Researcher: A helical leucine, ringed by nanobody side chains, sits at the center of this site on Mediator of RNA polymerase II transcription subunit 31 from Galdieria.

The target: MEHSPITEKERFELELELLESFANPMYIHYLAQSGLLDDPAFQRYLHYLQYWQRKPYVYYVEFPHALAFLKLLQVESFRQAMKRQEFALMVYQQQVCSEITCNGK

The starting nanobody: QVQLVESGGGLVQAGGSLRLSCAASGITVSTNIMAWYRQDPGKQRALVARIYSSGSTKYDDSVKGRFTISRDNAKNTVHLQMNSLKPEDTAVYYCNALLLIEALSYWGQGTQVTVSS

Predicted starting complex, target first:
Amino acid sequence: MEHSPITEKERFELELELLESFANPMYIHYLAQSGLLDDPAFQRYLHYLQYWQRKPYVYYVEFPHALAFLKLLQVESFRQAMKRQEFALMVYQQQVCSEITCNGK
Amino acid sequence: QVQLVESGGGLVQAGGSLRLSCAASGITVSTNIMAWYRQDPGKQRALVARIYSSGSTKYDDSVKGRFTISRDNAKNTVHLQMNSLKPEDTAVYYCNALLLIEALSYWGQGTQVTVSS
């Protein structure tokens, strides 16, 4: 099977796209259910992606929640909890409520 | 061992349709980045359509509205529905799997698409 290295431009663009997908808690739930979040290689990759927290990479991130969820993904209890649909829906609802004021209203 | 096998190419008249298929083994299409590229003789492969693990898609401007990338996770296949074909769509079409963790792209053998006027 033919294979080739990815370019640095491809890595930057595709890792940013992957990172920004983490702003969607239901996508994180999908990854948890697939078993990928339990894979040690993927866990090391999630740790590696934390370079987007630092300058200058952080300036390219459009959805700040992606960075917050990336930090949470470093925590085993969060990865395990995201396997449960009710927990993932709660996280999603909290995100929507923070965008729309839900206090007493 | 990663394998990507394209099928569905052929000869079609302008305005017609084709559906390309890519059977994947050794990787899971639903958790990796899958794409279709095309290549004219003497040129580099150019992105036609990409589907991300999230289900998000990206298309080259020349094919937007005419081509649709999709996947069938149960059969571990990726498809390219090609409608309203034009002679300039004539090329060899390649299935591509991009595994970010490995920093590698894998390629199929290609399938010829020929659009006659």

Modeller: That is the target's Leu14, numbering each chain sequentially rather than by an antibody scheme. The binder's CDR loops surround it, and the end of CDR3 runs along the target's N-terminal tail. All structures and binding effects here are model predictions, and experiments might disagree.

Researcher: The binder's Tyr52 lies against the target's Leu14 and Glu17, while Ala103 touches its Ile6 and hydrogen-bonds to that backbone. Is binding worse with arginine in place of Tyr52 and asparagine in place of Ala103?

Modeller: Yes, predicted binding is worse, so the starting design stays. Arg52 forms a salt bridge with the target's Glu17 but leaves Leu14, and Asn103 loses the backbone bond. The charge pair apparently cannot repay those losses.

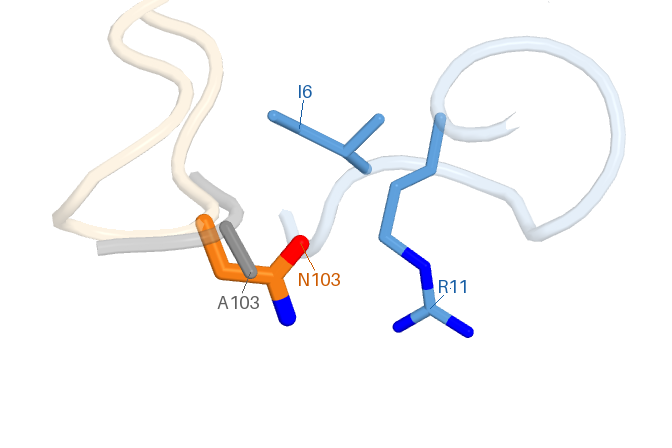
Asparagine in place of Ala103 near the target's Ile6 and Arg11, with the old side chain gray, the new orange and target residues blue. Dashes in these pictures mark polar contacts in a single prediction; the text follows the consensus of the predictions, so the two can differ.

Researcher: Ile33 rests on the target's Leu14, and Leu104 on its His3. What is the effect of asparagine in place of Ile33 with valine in place of Leu104?

Modeller: Positive in the predictions, making this the best design so far. Asn33 only grazes Leu14, Val104 keeps His3, and the binder's Leu100 gains the target's Tyr45. CDR3 may settle better, though neither substitution can claim the credit alone.

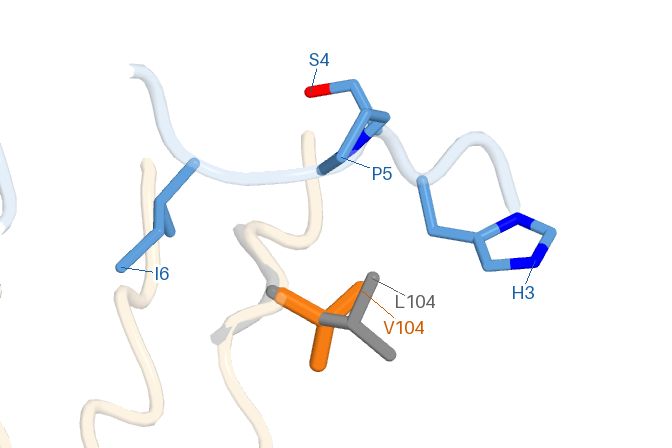
Valine in place of Leu104, beside the target's His3 and Ser4.

Researcher: Ser30 hydrogen-bonds to the target's Tyr30, Leu100 touches its Leu14, Glu15 and Tyr45, and Ser105 pairs backbones with its Ser4. Do arginine in place of Ser30, glutamate in place of Leu100 and aspartate in place of Ser105 help or hurt?

Modeller: They are a large predicted liability, and no reliable pose emerges. One plausible culprit is Glu100, which would put negative charge in a mostly nonpolar spot beside the target's Glu15.

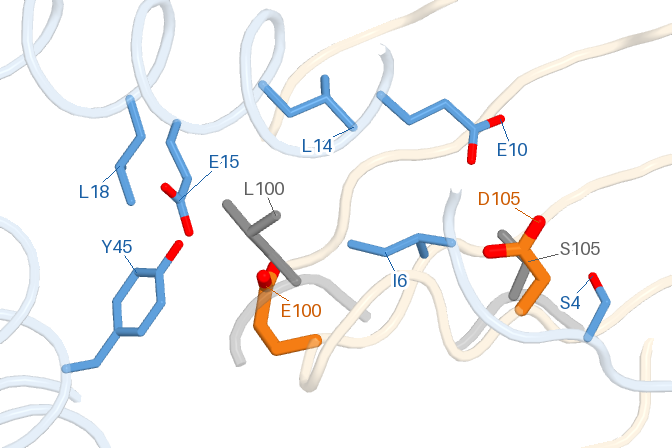
Glutamate in place of Leu100 and aspartate in place of Ser105, overlaid on the earlier pose near the target's Ser4, Leu14 and Glu15.

Researcher: Val104 and Tyr106 both touch the target's His3, and Tyr106 also its Met1. Do phenylalanine in place of Val104 and tryptophan in place of Tyr106 make a stronger partner?

Modeller: No, a far weaker one is predicted, with no trustworthy placement. The larger rings may crowd the target's tail.

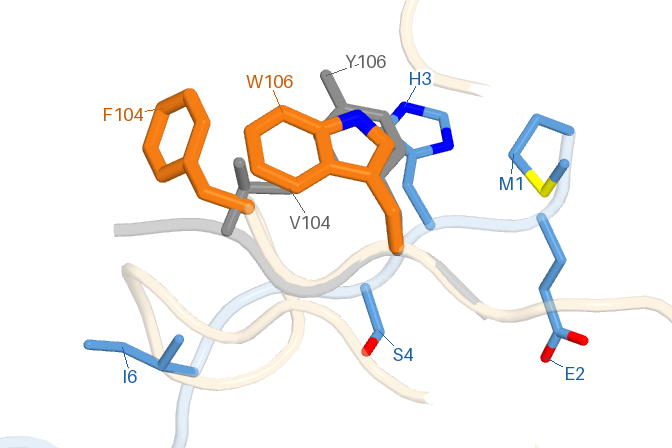
Phenylalanine in place of Val104 and tryptophan in place of Tyr106, overlaid on the earlier pose by the target's Met1 and His3.

Researcher: Ser30 bonds to the target's Tyr30, and Val104 meets its His3. What's the verdict on aspartate in place of Ser30 with isoleucine in place of Val104?

Modeller: Favorable: stronger predicted binding, and both carry forward. Asp30 keeps a hydrogen bond to Tyr30, though the backbone bond goes, and Ile104 stays on His3. A carboxylate is a good acceptor for tyrosine's hydroxyl and isoleucine adds nonpolar surface, so either could help.

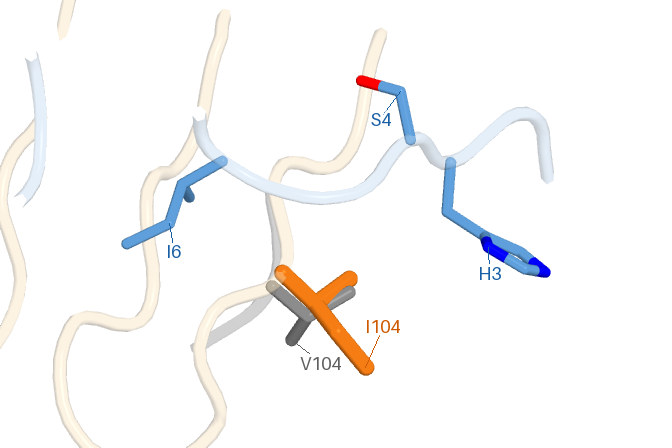
Isoleucine in place of Val104, beside the target's His3, Ser4 and Ile6.

Researcher: Tyr52 and Leu100 flank the target's Leu14, and Tyr106 covers its Met1 and His3. Is binding worse with phenylalanine in place of Tyr52, isoleucine in place of Leu100 and histidine in place of Tyr106?

Modeller: Yes, far worse by prediction. Phe52 and Ile100 keep the same neighbors, while His106 loses the target's Met1. That may contribute, but the contacts hardly explain so large a drop.

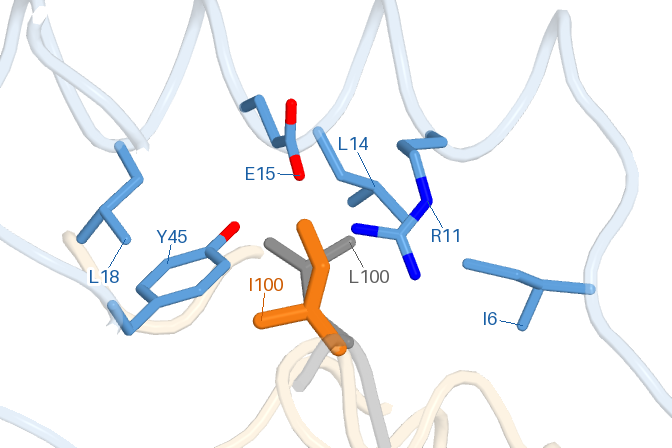
Isoleucine in place of Leu100, among the target's Leu14, Glu15 and Tyr45.

Researcher: Tyr52 touches the target's Leu14 and Glu17, and Ile101 its Phe42 and Tyr45. What is the effect of arginine in place of Tyr52 with valine in place of Ile101?

Modeller: Strongly negative in the predictions, with no dependable pose. Giving up a ring and trimming a hydrophobic side chain may loosen the grip, unless something else compensates.

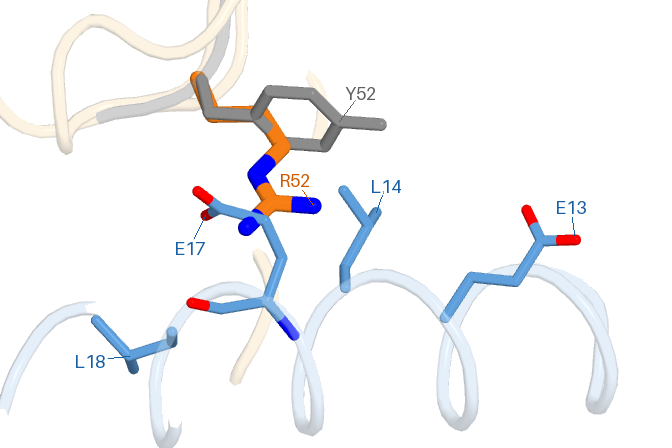
Arginine in place of Tyr52, overlaid on the earlier pose near the target's Leu14 and Glu17.

Researcher: Tyr52 leans on the target's Leu14 and Glu17, and Ser56 just brushes that glutamate. Do histidine in place of Tyr52 and arginine in place of Ser56 improve binding, or impair it?

Modeller: Neither; they are predicted to be about neutral, so the best design so far stands. His52 bonds to the backbone of the target's Leu14 and reaches Leu18, and Arg56 salt-bridges to Glu17. However, the binder's Ser54 loses its bond to Glu17, and Lys58 its bridge to the target's Glu13. Gains and losses seem to cancel.

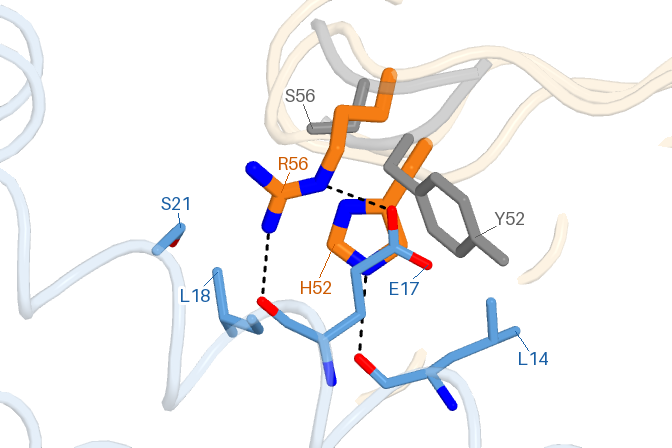
Histidine in place of Tyr52 and arginine in place of Ser56, near the target's Leu14, Glu17 and Leu18.

Researcher: Leu98 sits among the target's Ile6, Glu10 and Leu14, the last shared with Tyr52. Do arginine in place of Tyr52 and lysine in place of Leu98 make a stronger partner?

Modeller: No, a weaker one is expected. The binder's Arg52 and Arg50 both bridge to the target's Glu17, but Ser54 and Lys58 again lose their polar links, and Ala103 loses side-chain packing with Ile6. Lys98 keeps its neighbors without bridging to Glu10, so its charge may be poorly accommodated.

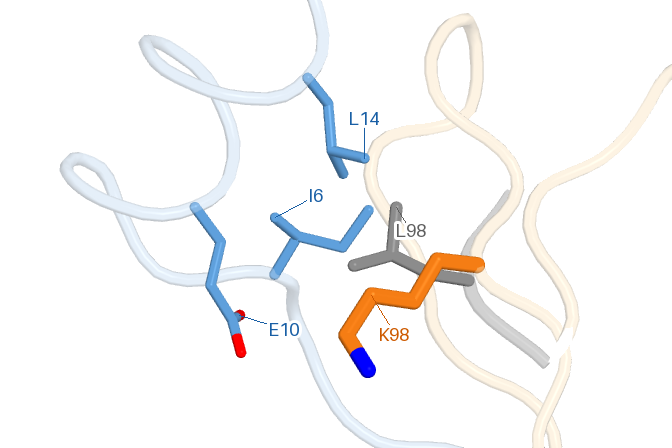
Lysine in place of Leu98, among the target's Ile6, Glu10 and Leu14.

Researcher: Tyr52 meets the target's Leu14 and Glu17, Ile101 its Phe42 and Tyr45, and Ala103 its Ile6. What's the verdict on arginine in place of Tyr52, valine in place of Ile101 and asparagine in place of Ala103?

Modeller: Favorable: predicted binding strengthens, and this becomes the best design so far. Arg52 keeps both neighbors, Val101 adds the target's Ala41, and Asn103 and the Leu100 backbone hydrogen-bond to its Arg11. Without Asn103, this same variant fares far worse, so asparagine makes the difference here. Context seems essential, since it forms no Arg11 bond in the first variant.

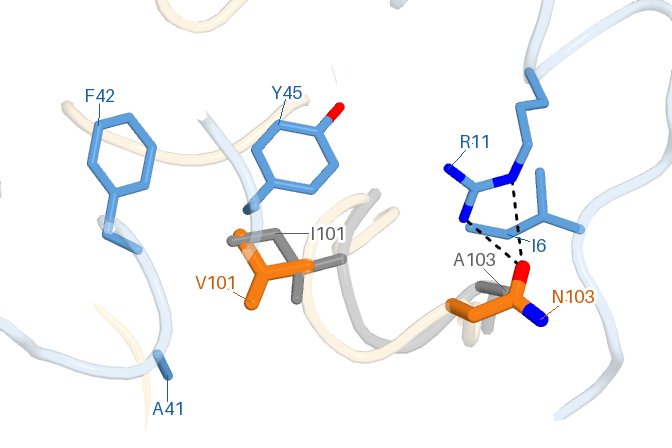
Valine in place of Ile101 and asparagine in place of Ala103, with the target's Arg11, Ala41, Phe42 and Tyr45.

Researcher: Asp30 bonds to the target's Tyr30, and Asn33 now rests on its Leu14. Is binding worse with serine in place of Asp30 and glutamine in place of Asn33?

Modeller: Yes, it is predicted to be far worse. Ser30 holds no lasting contact, and Gln33 only skims Leu14. Arg52 gains a bridge to the target's Glu17, but the binder's Arg50, Ser56 and Val101 shed contacts, suggesting that changes in CDR1 unsettle the other loops.

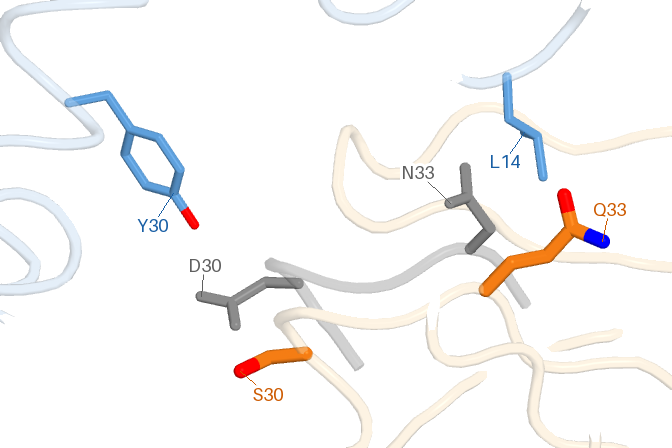
Serine in place of Asp30 and glutamine in place of Asn33, near the target's Leu14 and Tyr30.

Researcher: Leu98 touches the target's Ile6, Glu10 and Leu14, and Ser105 pairs with its Ser4. What is the effect of alanine in place of Leu98 with glycine in place of Ser105?

Modeller: Sharply negative, as computed, and the pose becomes uncertain. Alanine probably leaves a gap, while glycine's flexibility could loosen the backbone pairing.

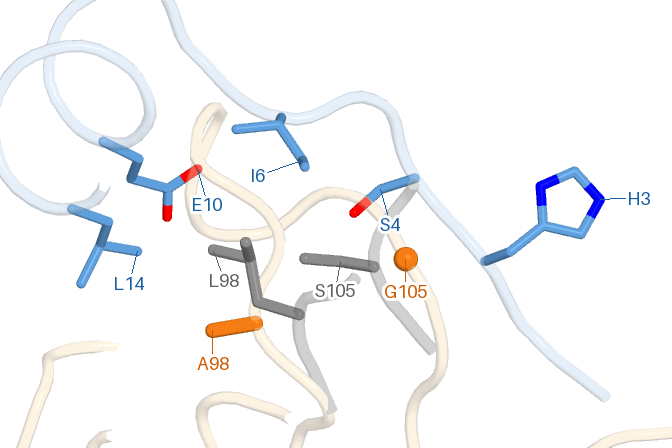
Alanine in place of Leu98 and glycine in place of Ser105, overlaid on the earlier pose near the target's Ser4, Ile6 and Leu14.

Researcher: Ile104 and Tyr106 share the target's His3, with Tyr106 also on its Met1. Are valine in place of Ile104 and serine in place of Tyr106 an improvement or a liability?

Modeller: A large predicted liability, without a credible pose. Valine serves at 104 in an earlier improved design, so losing the ring at 106 is the likelier cause.

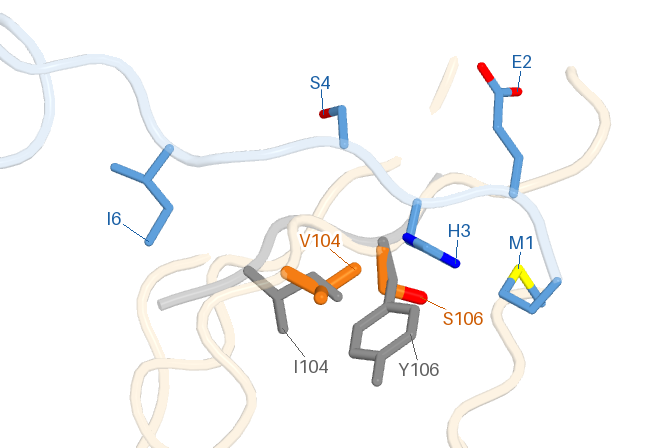
Valine in place of Ile104 and serine in place of Tyr106, overlaid on the earlier pose by the target's Met1 and His3.

Researcher: Leu98 contacts the target's Ile6, Glu10 and Leu14, while Leu99 scarcely reaches Ile6. Do valine in place of Leu98 and arginine in place of Leu99 make a stronger partner?

Modeller: No, the modelled partner is far weaker. Val98 loses the target's Glu10, Arg99 finds no stable partner, and the binder's Tyr106 slips off Met1. Valine may be too short, or arginine may disturb the loop.

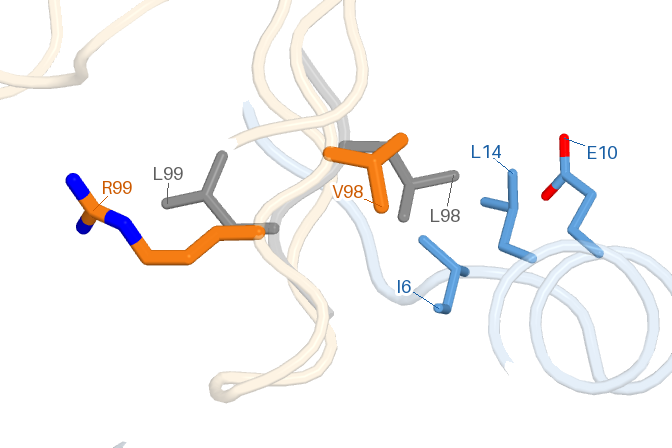
Valine in place of Leu98 and arginine in place of Leu99, near the target's Ile6, Glu10 and Leu14.

Researcher: Arg52 lies along the target's Leu14 and Glu17, and Ser53 lightly touches its Leu18 and Tyr27. What's the verdict on glycine in place of Arg52 with leucine in place of Ser53?

Modeller: Unfavorable: much weaker predicted binding. Leu53 engages the target's Leu18 and Tyr27, but Gly52 abandons Leu14, Ser54 loses Glu17 and Val101 loses Phe42. New contacts at the edge apparently cannot replace central packing.

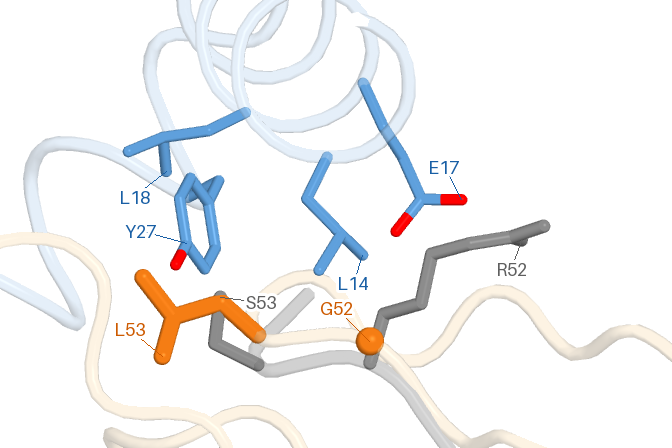
Glycine in place of Arg52 and leucine in place of Ser53, near the target's Leu14, Glu17, Leu18 and Tyr27.

Researcher: Ser54 bonds to the target's Glu17 and touches its Tyr27, while Leu100 contacts its Arg11, Leu14, Glu15 and Tyr45. Is binding worse with arginine in place of Ser54 and methionine in place of Leu100?

Modeller: Yes, far worse in the predictions. Yet Arg54 gains a salt bridge to Glu17, and Met100 keeps leucine's partners. The contacts don't explain this result.

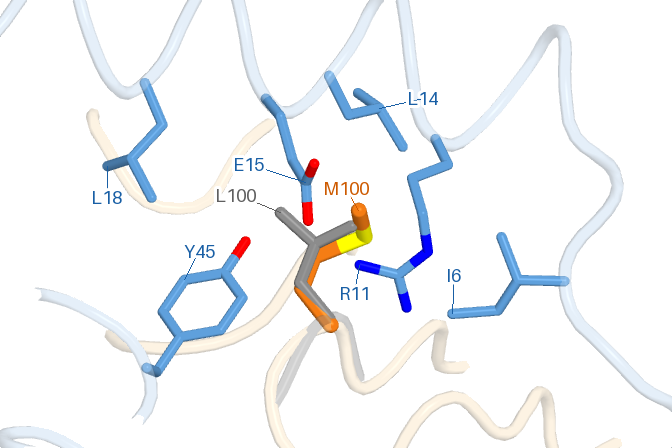
Methionine in place of Leu100, among the target's Arg11, Leu14, Glu15 and Tyr45.

Researcher: With those same contacts at stake, what is the effect of tyrosine in place of Ser54 and glutamate in place of Leu100?

Modeller: Strongly negative by prediction, with no convincing pose. Both variants carrying Glu100 fare this way, consistent with repulsion from the target's Glu15, though Tyr54 may also be too bulky.

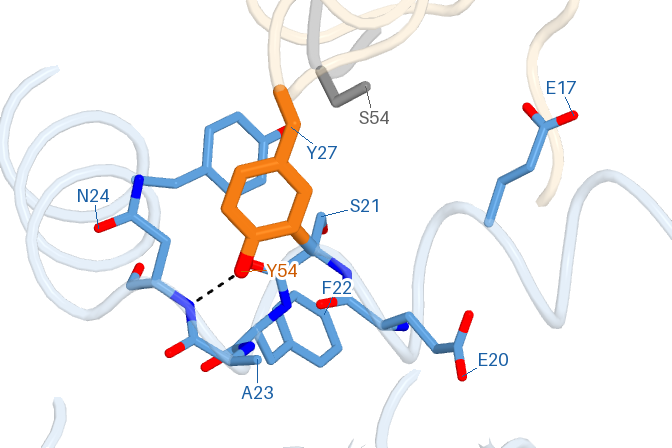
Tyrosine in place of Ser54, overlaid on the earlier pose near the target's Glu17, Ser21 and Tyr27.

Researcher: Which design is best overall?

Modeller: The one carrying Asp30, Asn33, Arg52, Val101, Asn103 and Ile104. It is predicted to bind far better than the start, with a confidently modelled interface.

Its sequence: QVQLVESGGGLVQAGGSLRLSCAASGITVDTNNMAWYRQDPGKQRALVARIRSSGSTKYDDSVKGRFTISRDNAKNTVHLQMNSLKPEDTAVYYCNALLLVENISYWGQGTQVTVSS

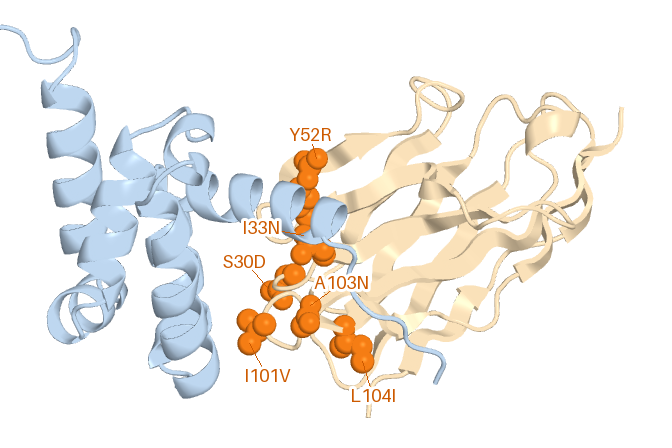
The whole final complex, with the target pale blue, the binder pale orange and side chains that differ from the start as orange spheres.

Researcher: What does this target want from a binder?

Modeller: The predictions favor leucines at binder positions 98 and 100 and a substantial side chain at 52, all covering the target's Leu14. Valine at 101 suits its Phe42 and Tyr45 when accompanied by Asn103, which bonds to its Arg11. The target's tail favors an aliphatic residue at 104, Ser105 for backbone pairing and Tyr106 over Met1 and His3. Around the rim, the binder's Asp30 bonds to Tyr30, Ser54 and Ser56 to Glu17, and Lys58 to Glu13.

Since substitutions come in groups, these individual preferences are inferences. The predictions argue against charge at 98 or 100, shrinking 98, enlarging 54 or replacing Tyr106. They also discourage trading packing for a salt bridge to the target's Glu17: no variant that adds one improves predicted binding.